The target is the ubiquitin-like domain of the human U11/U12 small nuclear ribonucleoprotein 25 kDa protein, a component of the minor spliceosome. The site spans helices, strands and loops, mixing aromatic and aliphatic side chains with polar and charged ones.

Target sequence: MTVRVCKMDGEVMPVVVVQSATVLDLKKAIQRYVQLKQEREGGIQHISWSYVWRTYHLTSAGEKLTEDRKKLRDYGIRNRDEVSFIKKLRQK

Starting minibinder, 85 residues: PSGLRVNLILRRKSDGVIIPADYTFTQKEGESDDDFAQYIVNQVKIIRREGNYTADMRPTSDDPEYRDFVHEVQALFWLQFSNHQ

Modelled complex:
Amino acid sequence: MTVRVCKMDGEVMPVVVVQSATVLDLKKAIQRYVQLKQEREGGIQHISWSYVWRTYHLTSAGEKLTEDRKKLRDYGIRNRDEVSFIKKLRQK
Amino acid sequence: PSGLRVNLILRRKSDGVIIPADYTFTQKEGESDDDFAQYIVNQVKIIRREGNYTADMRPTSDDPEYRDFVHEVQALFWLQFSNHQ
């Protein structure tokens, strides 16, 4: 299935995952998608993915995807549904 | 302390020449890292929207605290702004 990952600037990334994908699987797919796009465009940004996931939640329909091992479908996420980012309250 | 300093490197798209003008931004006392990061992202957006230059951040220090801030700005920029803009 394809998840429409929306960046805060409104860009939509069509990220492909298996039907049984977990939140963690989606995070990995986002990283792969971004890495491939950067390689194609000839730019390399030093994005710390550990920083990104410590700092931001993925959200869908107002629900934060906080459980990495929970399946996307158990959050009600279906093919072509939107997922976006929301900044966490900084803990450290 | 809160005195983070960020320098932007501007490169003219037509010939790749680095512009000699200084685009340095200093975090104000009491300004949160998040507010400062958003300000830098906004400045880069303005420069890139004009279309004649690319703009990239150069860290002013290899200190881990400054490096972590640069990585935060890069993450915010990626989230809010496409890499090729």
């Amino acid at each position: 299935m394809t998840v429409r990952v929306c960046k805060m600037d409104g860009e939509v990334m069509p990220v492909v995952v298996v039907q049984s994908a977990t939140v963690l699987d989606l995070k990995k797919a986002i990283q792969r998608y971004v890495q491939l796009k950067q390689e194609r465009e000839g730019g390399i940004q030093h994005i710390s993915w550990s920083y990104v996931w410590r700092t931001y939640h993925l959200t869908s329909a107002g629900e934060k995807l906080t459980e990495d091992r929970k399946k996307l479908r158990d959050y009600g996420i279906r093919n072509r549904d939107e997922v976006s980012f929301i900044k966490k309250l900084r803990q450290k | 302390p809160s005195g983070l300093r960020v320098n932007l490197i501007l490169r003219r798209k037509s010939d790749g020449v680095i512009i000699p003008a200084d685009y340095t931004f200093t975090q104000k006392e009491g300004e949160s890292d998040d507010d400062f990061a958003q300000y830098i992202v906004n400045q880069v957006k303005i420069i890139r929207r004009e279309g004649n230059y690319t703009a990239d951040m150069r860290p002013t220090s290899d200190d881990p605290e400054y490096r972590d801030f640069v990585h935060e700005v890069q993450a915010l920029f990626w989230l809010q702004f496409s890499n090729h803009q």

All structures here are modelled, and every effect on binding comes from a computed interface score rather than a measurement. The starting design, which has no reliable placement on the target, is the first running best.

The first mutant combines D56I in the binder's second strand with A75F in its second helix. Without a dependable starting pose, neither old residue has contacts to assign. Predicted affinity rises sharply, and this mutant becomes the running best. Binder F75 lies against target V52, Y56 and F85, while I56 makes no lasting contact. The ring probably fills a hydrophobic patch that alanine cannot, although the two mutations are not tested separately.

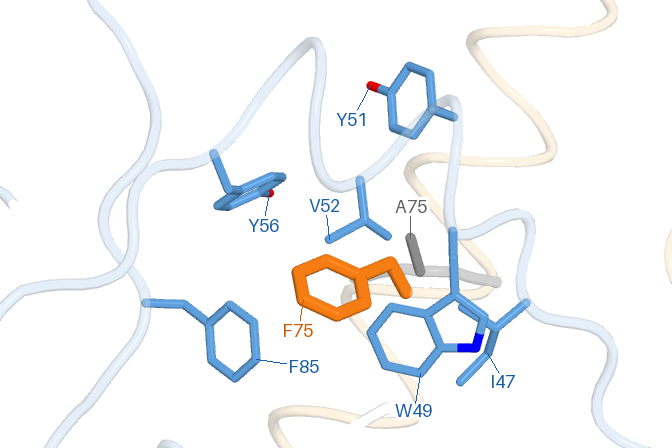
A75F near target V52, Y56 and F85, with the old side chain gray, the new one orange and target residues blue. Only one of the repeated predictions is pictured each time, with dashes for its possible hydrogen bonds; only those that persist from model to model count as bonds in the text.

Next come H71N and W78I in the second helix. Binder H71 rests on target S48 and Y51, while W78 touches target K7, M13, V34, I47 and F85. Predicted binding is essentially unchanged, so the running best stays. N71 keeps only target Y51; I78 retains target V34, I47 and a backbone hydrogen bond to K7, and adds Q38. A smaller hydrophobic side chain seems tolerable at 78, perhaps helped by new contacts elsewhere.

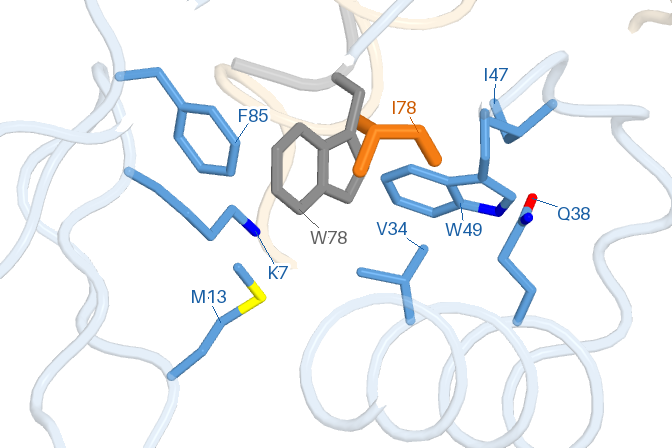
W78I among target K7, M13, V34, Q38, I47 and F85.

L79V and S82Y alter the end of that helix and the following loop. Binder L79 contacts target M8 and F85 and forms backbone-to-backbone hydrogen bonds with M8 and D9. Binder S82 hydrogen-bonds to target D9 and E11. The mutant is far inferior by the score and is dropped. It has no trustworthy pose to inspect. Valine's shorter reach, or tyrosine's bulk in place of a compact hydrogen-bonding residue, could be responsible.

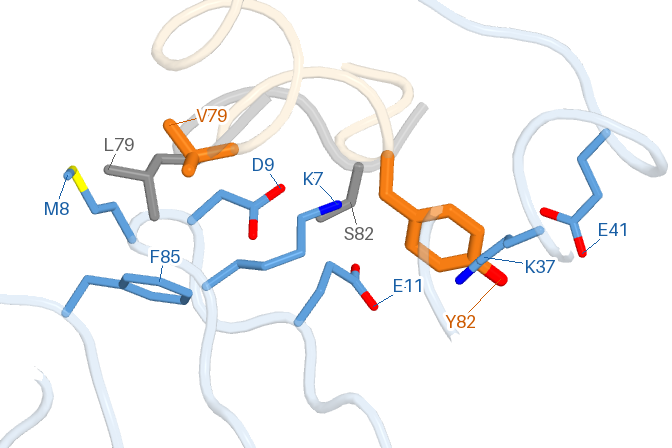
L79V and S82Y beside target M8, D9, E11 and F85.

H71M and W78M replace the histidine on target S48 and Y51 and the tryptophan spanning target K7, M13, V34, I47 and F85. Predicted affinity holds about level, and neither mutation is kept. The binder shifts, with M71 preserving the histidine's partners and M78 packing against only target V34 and I47. New hydrogen bonds from binder R48 to the backbone of target G42 and G43 may offset the losses.

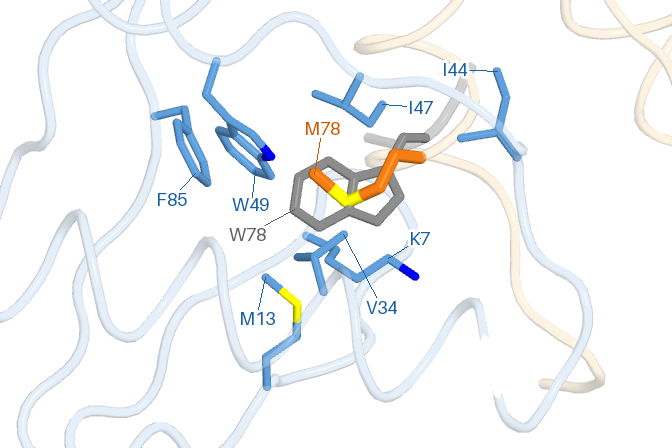
W78M with target K7, M13, V34, I47 and F85.

The next mutant carries L79W and Q80T. Both old residues lean on target M8, and L79 also reaches target F85. The modelled interface deteriorates, leaving the running best in place. The new residues keep that packing, and W79 adds target K7, but its backbone bond to target D9 is missing, and binder S82 loses hydrogen bonds to target D9 and E11. The large indole may displace this polar network, though T80 could contribute.

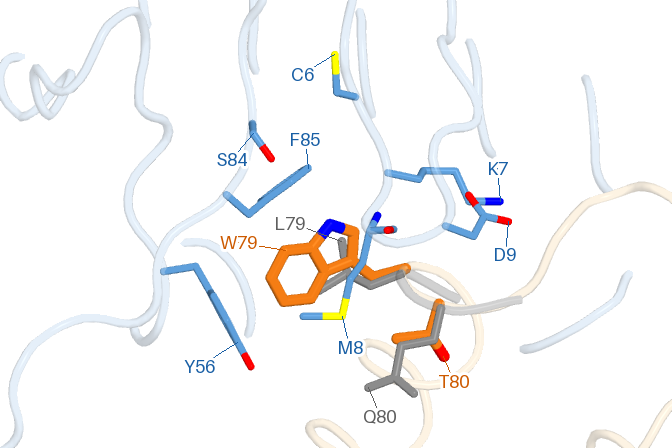
L79W and Q80T near target K7, M8, D9 and F85.

Y23R and F25P, in a binder loop, come with R67L in the second helix. None of the old residues consistently touches the target. Predicted binding is about the same, and the mutations are set aside. The replacements make no steady contact either, which probably explains why such different chemistry matters so little.

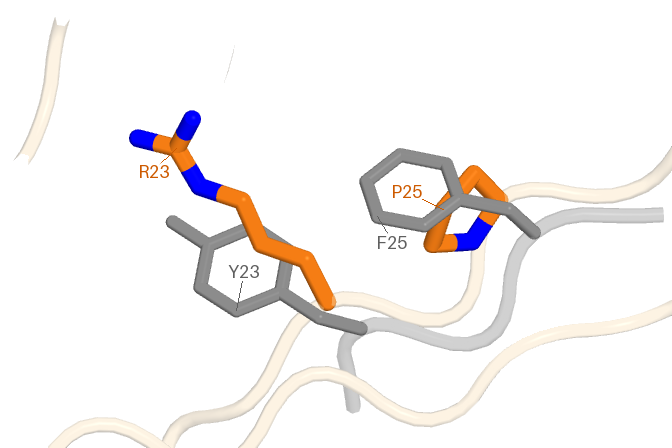
Y23R and F25P, with no target residue near enough to draw.

F75M, Q80Y and S82E are tried together. Binder F75 sits on target V52, Y56 and F85, Q80 touches target M8, and S82 bonds to target D9 and E11. Predicted affinity falls steeply, and the mutant is discarded. No reliable pose remains. Glutamate may be repelled by the two target acids, and methionine lacks phenylalanine's flat packing surface, but the effects of the three mutations cannot be separated.

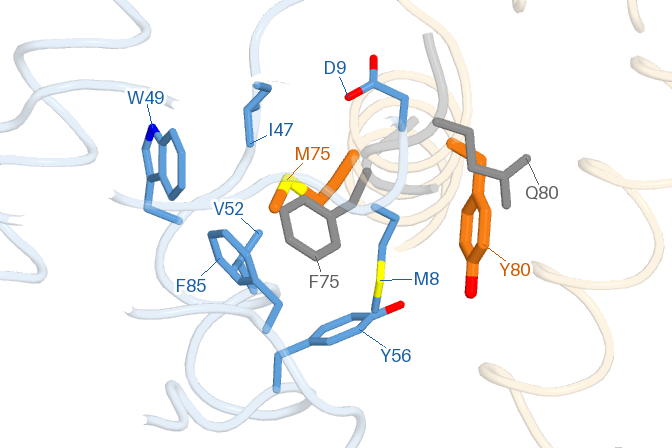
F75M and Q80Y with target M8, V52, Y56 and F85.

Another mutant joins D34E, D68V and F75Y. Binder D34 forms salt bridges with target K87 and R90; D68 pairs with target R54 and touches Y51; F75 covers target V52, Y56 and F85. Predicted binding is greatly reduced, so the running best stands. The binder again cannot be placed with confidence. Burying a tyrosine hydroxyl may be costly, and valine at 68 both removes a charge and suits a helix poorly.

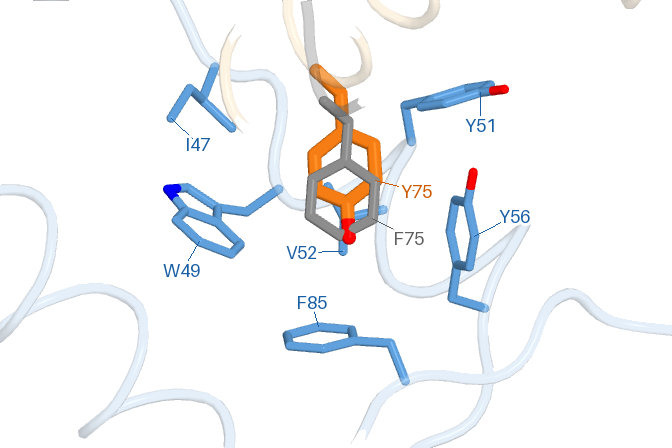
F75Y surrounded by target W49, V52, Y56 and F85.

D34E now comes with H71L and S82K. The old residues engage, respectively, target K87 and R90, target S48 and Y51, and target D9 and E11. This mutant is inferior by the score and is not retained. E34 keeps only the bridge to target R90, while L71 preserves the histidine's packing. K82 gains a salt bridge with target E41 but lies near the positive target K37 and loses serine's side-chain hydrogen bonds. That trade may be unfavorable despite the new charge pair.

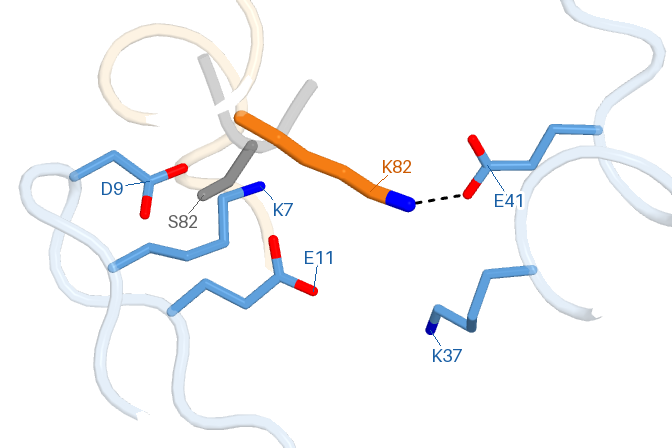
S82K among target D9, E11, K37 and E41.

F77T and F81I replace two binder phenylalanines, the first resting on target Q45 and the second grazing target K7 and D9. Predicted affinity hardly moves, and the running best is kept. T77 only brushes target Q45, and I81 makes a backbone hydrogen bond to target K7, while binder L79 and S82 lose some hydrogen bonds. Neither ring appears essential, and losses in that polar network can apparently be offset.

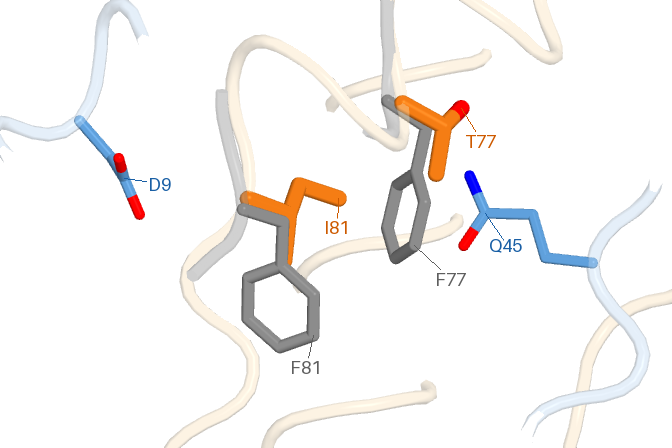
F77T and F81I alongside target Q45 and D9.

R48H, in the binder's first helix, is paired with F77S. Both old residues meet target Q45, R48 faintly and F77 more fully. Predicted binding is reduced, and both mutations are left behind. H48 has no persistent contact and S77 scarcely reaches target Q45. Elsewhere, binder L79 loses its backbone bond to target D9, and Q80 leaves target M8. Since threonine was tolerated at 77, loss of the ring alone is an unconvincing explanation; serine specifically, or H48, may matter.

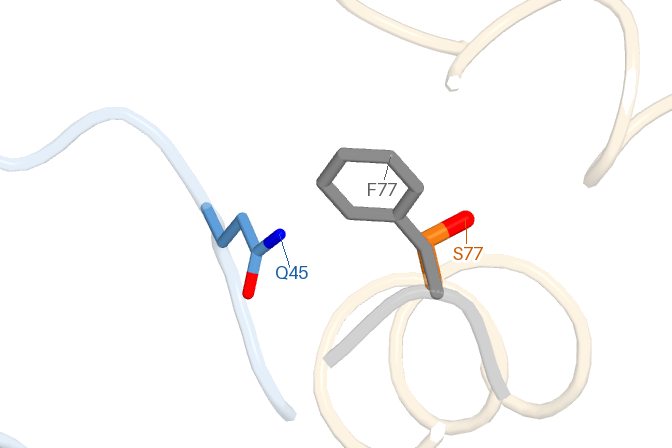
F77S next to target Q45.

D68L and H71M change neighbors on the second helix. Both old residues touch target Y51, with D68 also bridging to target R54 and H71 meeting target S48. The mutant is comparable by the score and is not adopted. Both replacements preserve the packing, but the salt bridge disappears, suggesting that this charge pair is dispensable here.

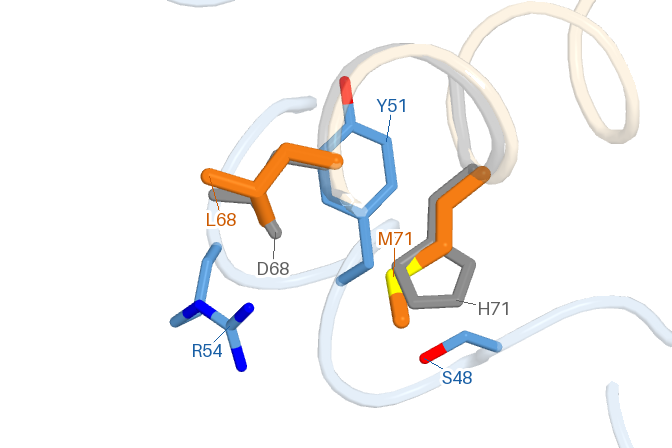
D68L and H71M facing target S48, Y51 and R54.

The next combination is F25P, I40V and F81Y. Binder F25 and I40, the latter in the first helix, have no stable target contacts, and F81 lightly touches target K7 and D9. Predicted binding is improved, and all three mutations enter the running best. P25 and V40 still lack steady contacts, and Y81 is as marginal as its predecessor. The contacts do not explain this gain.

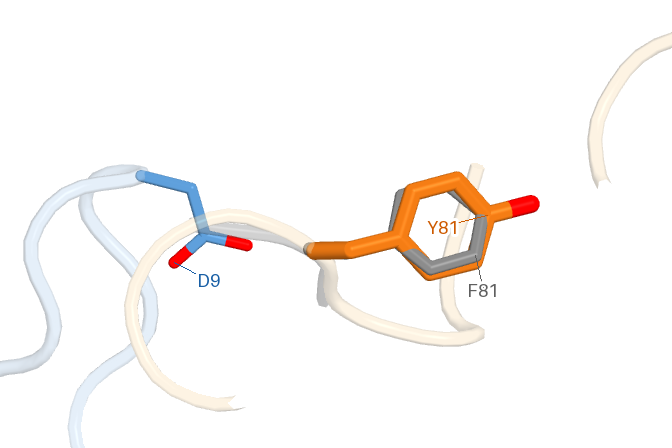
F81Y near target D9.

On this background, H71Q and W78E replace the histidine against target S48 and Y51 and the tryptophan against target K7, M13, V34, I47 and F85. The modelled interface deteriorates severely, and the mutant is rejected. Q71 keeps the histidine's partners, but the pose shifts, with E78 hydrogen-bonding to target Q38 and the backbone of target I44 and Q45. Binder L79 loses its hold on target M8, and binder E72 its salt bridge with target K87. Because isoleucine and methionine were tolerated at 78, the likely problem is a charge in a largely hydrophobic pocket.

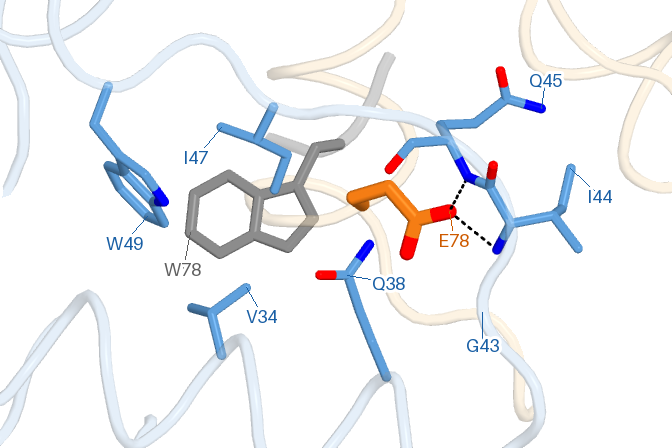
W78E with target V34, Q38, I44, Q45 and I47.

S2P, near the binder's amino terminus, is combined with R48E. S2 has no regular target partner, and R48 just skims target I44 and Q45. The mutant is superior by the score and becomes the running best. E48 hydrogen-bonds to target Q45, while P2 makes no steady contact. Turning a glancing contact into a defined polar one plausibly helps, although a contribution from proline cannot be excluded.

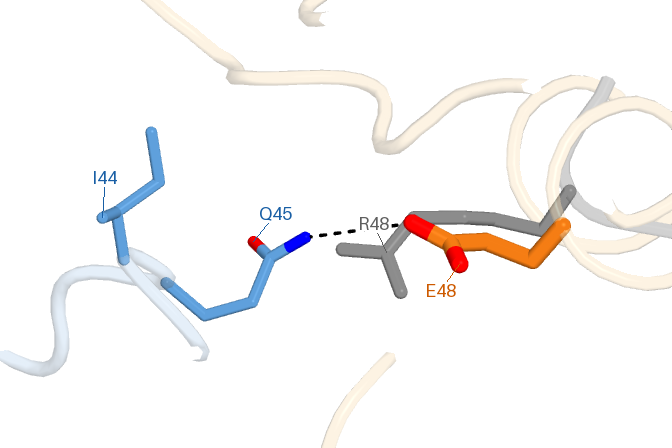
R48E beside target I44 and Q45.

This design is the best overall, carrying S2P, F25P, I40V, R48E, D56I, A75F and F81Y. Its predicted affinity is far above that of the start, and its interface is modelled with confidence.

Final sequence: PPGLRVNLILRRKSDGVIIPADYTPTQKEGESDDDFAQYVVNQVKIIEREGNYTAIMRPTSDDPEYRDFVHEVQFLFWLQYSNHQ

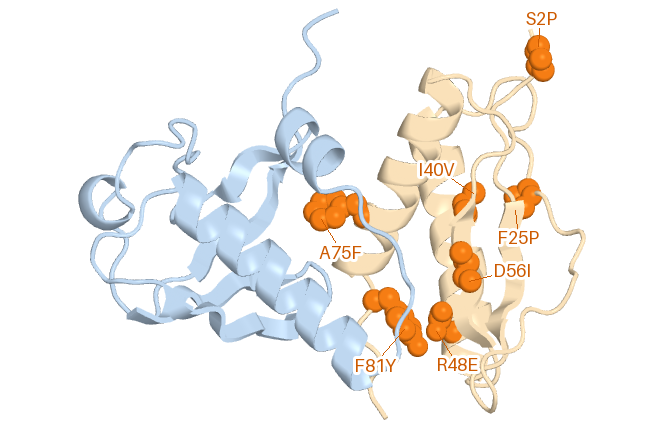
The final complex, with the target pale blue, the binder pale orange and side chains that differ from the start as orange spheres.

The predictions favor a binder whose helix presents a hydrophobic core to this target: phenylalanine at 75 against target W49, V52, Y56 and F85, a nonpolar residue at 78 against target V34 and I47, and leucine at 79 against target M8 and F85. Tryptophan reaches the most partners at 78, though isoleucine and methionine appear acceptable. Beyond the helix, they favor a small serine at 82, bonding to target K7, D9 and E11, supported by backbone hydrogen bonds from binder 78, 79 and 81.

Around this core, the favored design sets E48 against target Q45, I56 against target I44, and E72 against target Y51, Y56 and K87. Binder positions 68, 71, 77 and 81 allow some variety. The predictions argue against a negative charge at 78, methionine or tyrosine at 75, valine or tryptophan at 79, and bulky or charged residues at 82, with the caution that each was tested only alongside other mutations.